User: The target is a heavy-metal-associated domain-containing protein from Eubacteriales.

Target sequence: MNQVHYNVSGLINNPVKTQVKNVLEEIDGVQKVNIDLGRSTVEVHYNDPADDCSIRNAIEHVGCKVND

Starting nanobody, numbered sequentially: QVQLVESGGGLVQAGGSLRLSCAASGRTFSHSVMGWFRQAQGKEREFVATISRRGSSTYYTNSVKGRFTISRDDATNTVYLQMNSLKPEDTAIYYCAAMDFLLRNGYDRESKYYYWGQGTQVTVSS

Backbone model:
């Protein structure tokens, strides 16, 4: 089991949070998604074939940005 | 902009083999899930194969399992489709396609792929 923790800009409200959660949960291998609007963070637990790049791509596909 | 360019198509006898290549340019290849679709004359385009971003998972339509192999080479930004034991019913235009992340319930649906090549013709003679 792998996990990532990202700081994410663009998590402005609950509709965006739901949109990000929904797209991440559609990724093959994603097991658990935790989004904290107050801290602007996204935590994802995953196995293969999911990976950090696919998770980042999905967050940005919604229109958010992953900050390093 | 992503550009996908297929090559390796041609005429081959039944039972023969052919390897298709798809070179990606204008975008980071390693960020994409890659797939192959095909369209025979008079038919709808159908899923053939897909490969995960890191190459760890592959998926095939039932009619090609055991005969076709999808693979990727990140050093050359190229995805391949090795086609063995070819049959006349494999005759089609083969398209390379890409999407940004592998969907558990959408990898075989062409509407989920955003980037497409021009296609390469494969003709298997009887």
């Amino acid at each position: 089991m792998n996990q990532v923790h990202y700081n994410v800009s663009g998590l402005i409200n609950n509709p965006v949070k739901t949109q990000v959660k929904n797209v991440l949960e559609e990724i093959d291998g994603v097991q658990k998604v935790n989004i904290d609007l107050g801290r602007s963070t996204v935590e994802v637990h995953y196995n293969d074939p999911a990976d950090d790049c696919s998770i980042r791509n999905a967050i940005e596909h919604v229109g958010c940005k992953v900050n390093d | 902009q992503v550009q996908l360019v297929e090559s390796g198509g041609g005429l081959v006898q039944a039972g023969g083999s052919l390897r298709l290549s798809c070179a990606a340019s204008g975008r980071t290849f390693s960020h994409s899930v890659m797939g192959w679709f095909r369209q025979a004359q008079g038919k709808e385009r159908e899923f053939v194969a897909t490969i995960s971003r890191r190459g760890s998972s592959t998926y095939y339509t039932n009619s090609v399992k055991g005969r076709f192999t999808i693979s990727r080479d990140d050093a050359t930004n190229t995805v391949y489709l090795q086609m063995n034991s070819l049959k006349p019913e494999d005759t089609a235009i083969y398209y390379c396609a890409a999407m940004d992340f592998l969907l558990r319930n959408g990898y075989d649906r062409e509407s989920k792929y955003y980037y497409w090549g021009q296609g390469t013709q494969v003709t298997v003679s009887s």

Model: All structures and changes in binding described here are computed predictions, not measurements.

User: What happens with S57E, L102G and Y114F in the nanobody?

Model: This mutant is predicted to bind about as tightly as the starting design, which remains the parent, the best design so far. In CDR2, Glu57 loses serine's contact with target Pro49. In CDR3, Gly102 keeps the backbone hydrogen bond to target Asp28 without leucine's packing, and Phe114 touches target His61 without tyrosine's hydrogen bond. The pose shifts and new hydrogen bonds form elsewhere, perhaps offsetting the losses.

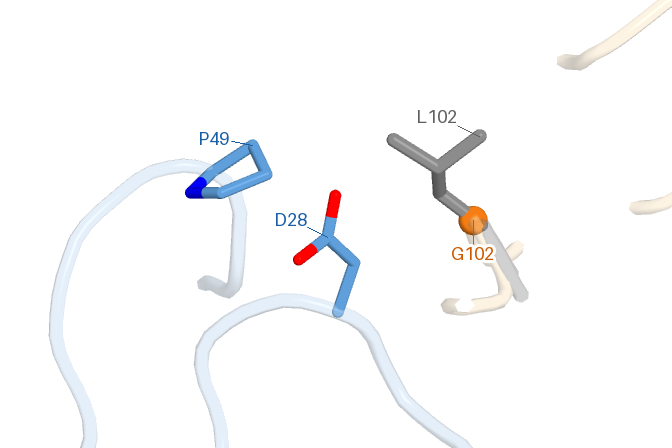
L102G beside target Asp28 and Pro49, with the old side chain gray, the new one orange and target residues blue. Here and below, any dashes link polar atoms that lie close in one sampled model; the text counts only contacts that most of the models share.

User: What about D100L, L103Y and Y114H, all in CDR3?

Model: The mutant is expected to be a stronger binder and becomes the parent. Leu100 keeps the backbone hydrogen bond to target Asn57 and adds packing against target His61, which His114 now only grazes. Tyr103 rests on target Glu26, as leucine did. The new nonpolar contact may help, but the three mutations share the credit.

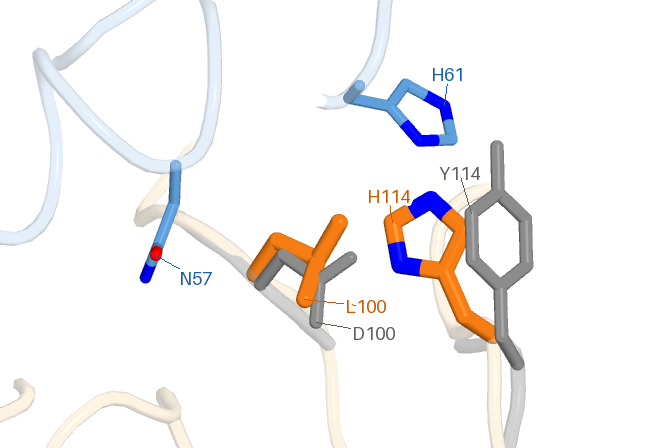
D100L and Y114H with target Asn57 and His61.

User: And L100T alone?

Model: It is predicted to be very damaging, leaving no reliable bound pose. Threonine is shorter than leucine and branches next to the backbone, so it may miss target His61 and disturb the backbone bond to target Asn57.

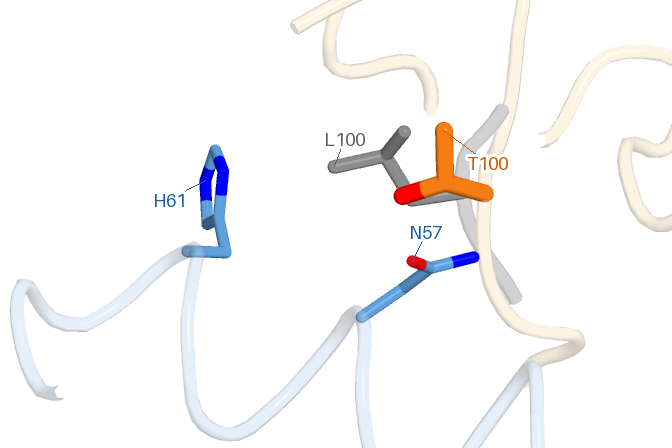
L100T near target Asn57 and His61.

User: How does R54N with R104H fare?

Model: This mutant is predicted to bind far more weakly, with no dependable pose. In the parent, Arg54 forms a salt bridge with target Asp51, while Arg104 hydrogen-bonds to the backbone of target Glu25, Ile27 and Val30. Both replacements lack arginine's reach and firm positive charge, so either could be responsible.

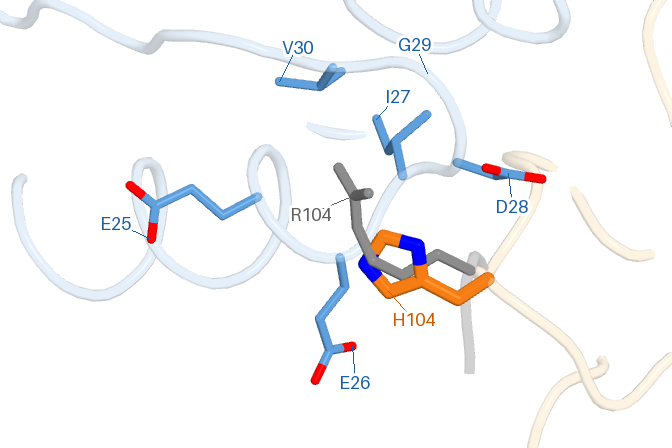
R104H beside the target stretch from Glu25 to Val30.

User: What about R53F with R104Y?

Model: A much weaker binder is expected, and its placement is uncertain. Phenylalanine cannot reproduce the salt bridge from Arg53 to target Asp51, and tyrosine lacks the spread of hydrogen-bond donors that Arg104 offers the target backbone. The pair does not separate these effects.

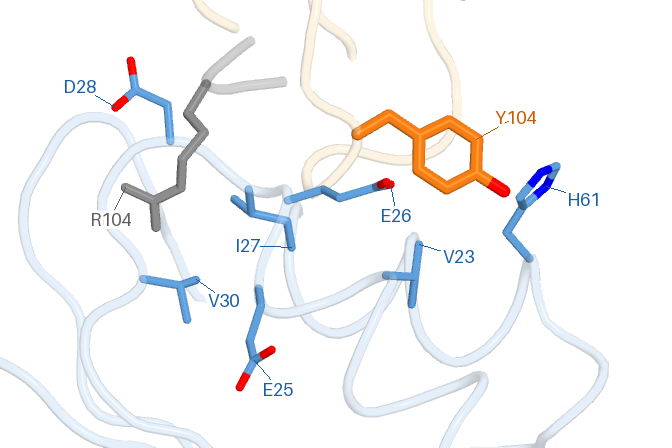
R104Y laid onto the parent's pose, with target residues including Glu25, Ile27 and Val30.

User: What does R53I do?

Model: It is predicted to be advantageous and is carried forward. Ile53 gives up the salt bridge to target Asp51 and packs against target Cys53 and Ser54. Neighbouring Arg54 now lies against target Asp51 and pairs with target Asp52, while the binder's Ser56 and Tyr59 lose hydrogen bonds. A compact nonpolar side chain seems to suit this spot, with Arg54 still serving the nearby acids.

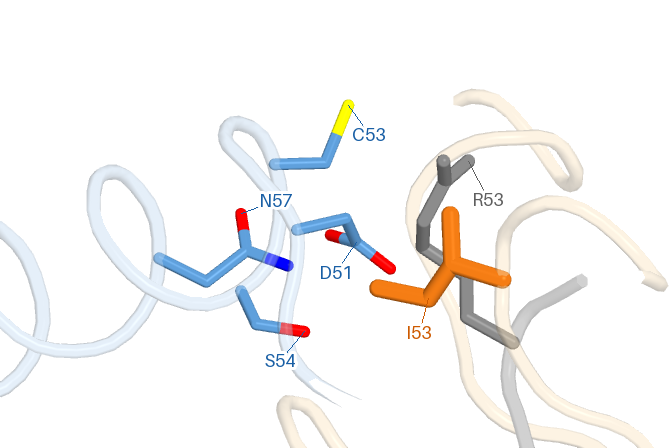
R53I with target Asp51, Cys53, Ser54 and Asn57.

User: And R104Y on its own?

Model: The mutant is predicted to bind much more weakly and has no trustworthy pose. This isolates Arg104, whose guanidinium group probably anchors CDR3 by donating hydrogen bonds to target backbone carbonyls, here at Glu25 and Val30. A rigid ring with one hydroxyl is a poor substitute.

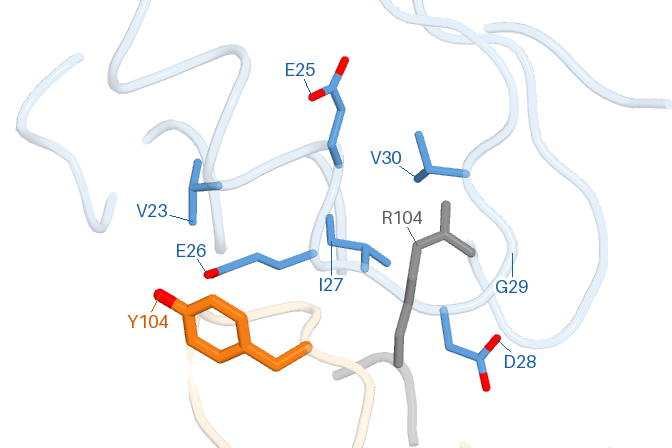
R104Y laid onto the parent's pose, with target residues including Glu25, Glu26 and Val30.

User: How about S56N, L100I and Y103S?

Model: Together they are predicted to be severely damaging, and the complex cannot be modelled with confidence. Ser56 only brushes target Asp48, so it has little to lose. Serine at 103 removes the ring resting on target Glu26, and Ile100 branches near the backbone like threonine; either is a plausible cause.

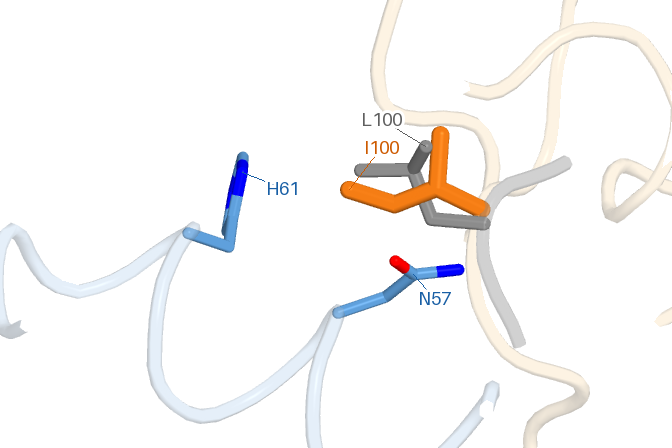
L100I near target Asn57 and His61.

User: What comes of F101W, L102M and Y103F?

Model: This is expected to be a far weaker binder. Trp101 keeps phenylalanine's contacts with target Val23, Ile27, Ser54 and Ala58 and also reaches Asn57 and His61. Phe103 still touches target Glu26, but Met102 loses target Pro49. In CDR2, Ile53 loses its packing and Arg54 its bridge to target Asp52, so the larger ring may be prying that loop away.

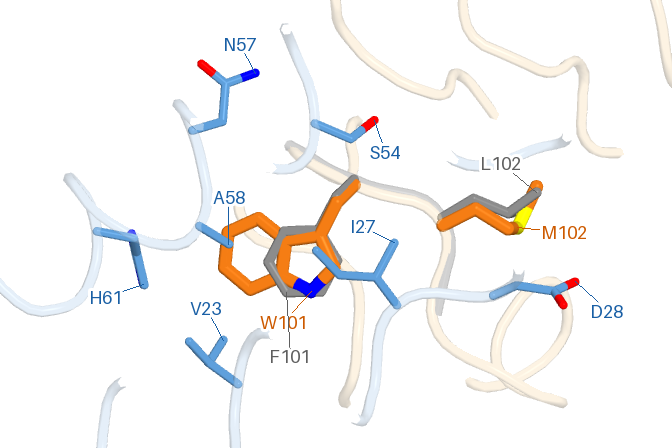
F101W and L102M with target residues including Val23, Ile27, Asp28 and Ala58.

User: And L100D, F101Y and Y103L?

Model: Much weaker binding is predicted, without a credible pose. Asp100 and Leu103 restore starting residues, giving up the leucine that packs on target His61. Tyr101 brings a hydroxyl to the largely nonpolar patch around target Val23, Ile27 and Ala58, which may be costly, though it is not tested alone.

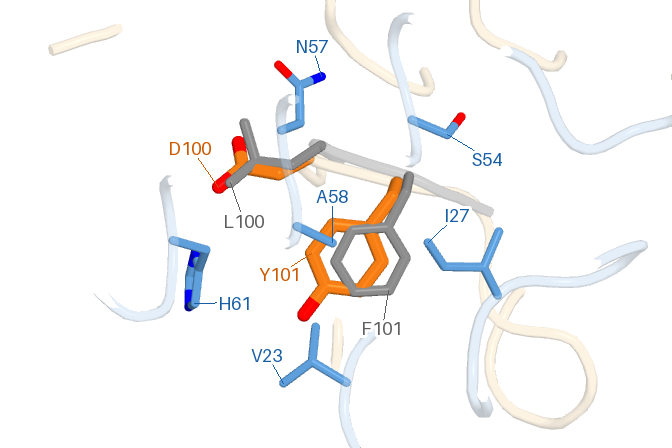
F101Y and L100D with target residues including Val23, Ile27, Ala58 and His61.

User: What about R54K with L102F?

Model: The pair is predicted to be highly damaging, and no clear pose emerges. Lysine keeps the charge but may not match how Arg54 meets target Asp51 and Asp52. Phenylalanine may crowd the place where Leu102 lies against target Asp28 and Pro49.

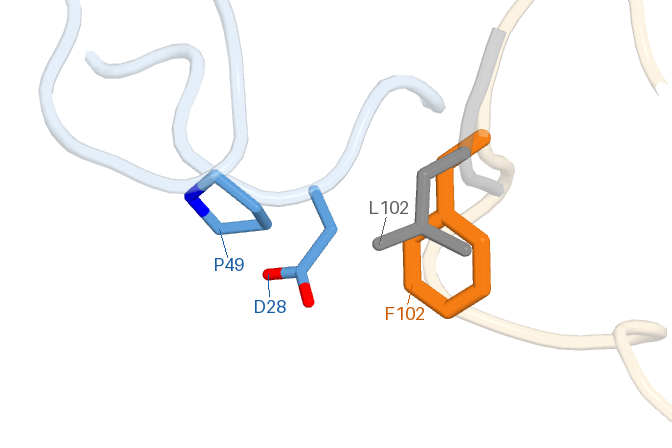
L102F beside target Asp28 and Pro49.

User: How do I53N, L100N and L102D fare?

Model: The mutant is predicted to bind far more weakly, with its position unresolved. Polar groups replace the nonpolar side chains that pack on target Cys53, His61 and Pro49, respectively. Asp102 also puts a negative charge beside target Asp28, which would probably repel it.

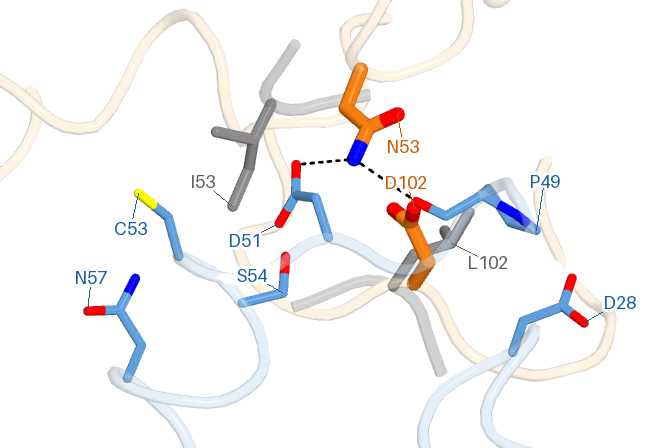
L102D and I53N with target residues including Asp28, Pro49, Cys53 and Ser54.

User: What does Y59K do in CDR2?

Model: This mutant is predicted to bind much more tightly and becomes the parent. Tyr59 makes only glancing contact with target Asp28 and Pro49, whereas Lys59 forms a salt bridge with Asp28. The binder's Ser57 also settles against target Pro49. Pairing a flexible positive side chain with that acid is the likely source of the gain.

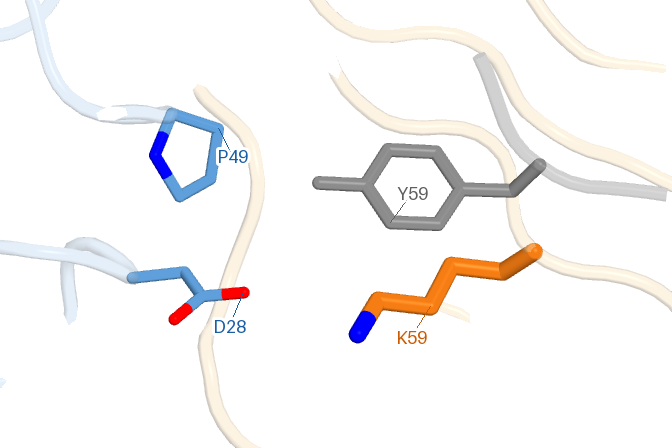
Y59K with target Asp28 and Pro49.

User: And F101Y with R104Y?

Model: A far weaker binder is expected. Tyr101 hydrogen-bonds to target Glu26 but loses contact with target Val23. Tyr104 keeps the backbone-to-backbone bond with target Glu26, yet arginine's bonds to target Glu25, Ile27 and Val30 disappear. Given the prediction for R104Y alone, that loss could be enough.

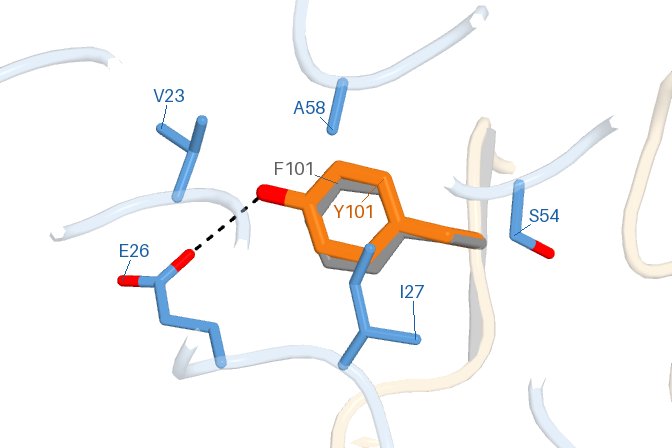
F101Y with target Val23, Glu26, Ile27, Ser54 and Ala58.

User: What about L100F with R104G?

Model: They are predicted to be very damaging, leaving the pose in doubt. Glycine removes the whole side chain that grips the target backbone between Glu25 and Val30. That may mask whatever the bulkier Phe100 does beside target His61.

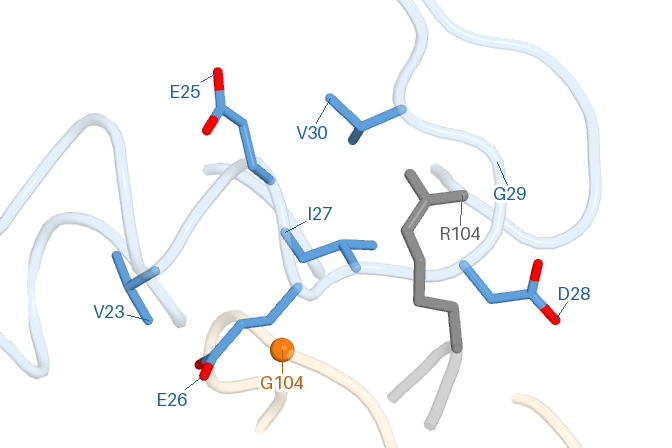
R104G laid onto the parent's pose, with target residues including Glu25, Ile27 and Val30.

User: How do S56T and S57A fare in CDR2?

Model: The mutant is predicted to bind more tightly, and both mutations are kept. Thr56 packs against target Asp48, which serine hardly reaches, and Ala57 keeps the contact with target Pro49. Adding a methyl at one position and dropping a hydroxyl at the other may improve the fit to this target loop, though neither is tested separately.

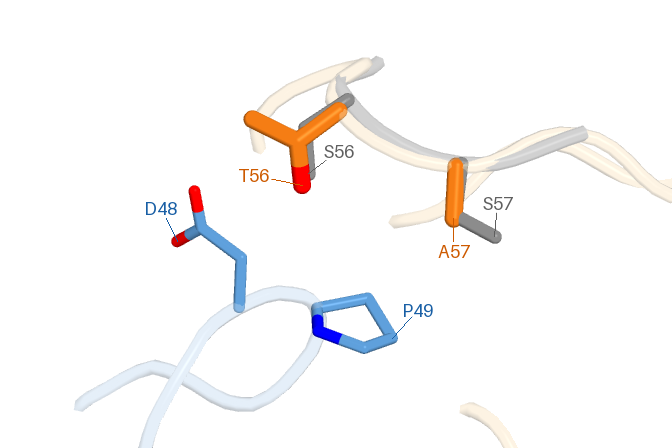
S56T and S57A with target Asp48 and Pro49.

User: And H31T, L102M and R104M?

Model: Far weaker binding is predicted, with no convincing pose. In the parent, His31 of CDR1 packs on target Cys53 and makes a backbone hydrogen bond to target Asn57, while Leu102 touches target Pro49. Both contacts could suffer, but Met104 is the likelier problem, since it is long like arginine yet its side chain donates no hydrogen bonds.

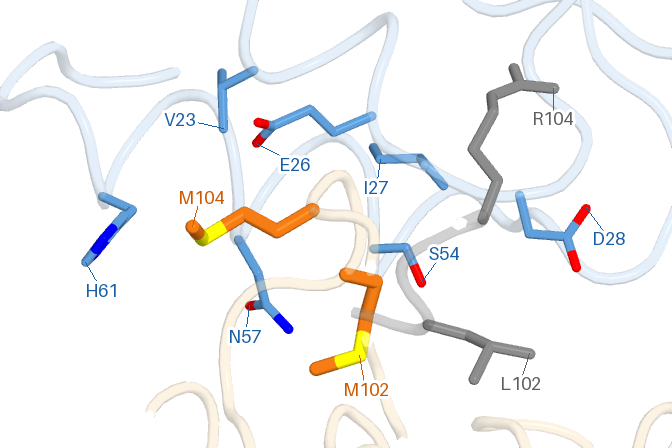
R104M and L102M laid onto the parent's pose, with target residues including Glu26, Ile27 and Asp28.

User: Which design is best overall?

Model: The one carrying R53I, S56T, S57A, Y59K, D100L, L103Y and Y114H. It is predicted to bind far more tightly than the starting nanobody, with a confidently modelled interface.

Its sequence is: QVQLVESGGGLVQAGGSLRLSCAASGRTFSHSVMGWFRQAQGKEREFVATISIRGTATKYTNSVKGRFTISRDDATNTVYLQMNSLKPEDTAIYYCAAMLFLYRNGYDRESKYHYWGQGTQVTVSS

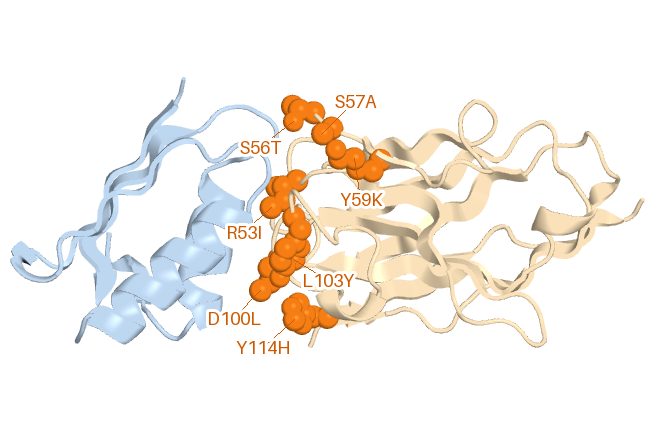
The final complex, with the target pale blue, the binder pale orange and side chains that differ from the start as orange spheres.

User: What does this target want from a binder?

Model: The predictions favor a CDR3 anchored by Arg104 on the target backbone from Glu25 to Val30, with Phe101 against target Val23, Ile27 and Ala58. Around these, they favor Leu100 on target His61, Leu102 on target Pro49 and Tyr103 on target Glu26, although the evidence for 102 and 103 comes only from combined mutations. His31 supplies the CDR1 contact with target Cys53 and Asn57.

In CDR2, they favor positive charges placed to meet particular acids: Lys59 for target Asp28 and Arg54 for target Asp52. Position 53 does better with isoleucine against target Cys53 and Ser54 than with arginine, and the small Thr56 and Ala57 suit target Asp48 and Pro49.

They argue most clearly against tyrosine at 104 and threonine at 100, each predicted to be damaging alone. Other replacements of Arg104, larger or more polar rings at 101 and an acid facing target Asp28 also look unfavorable, though these appear only alongside other mutations.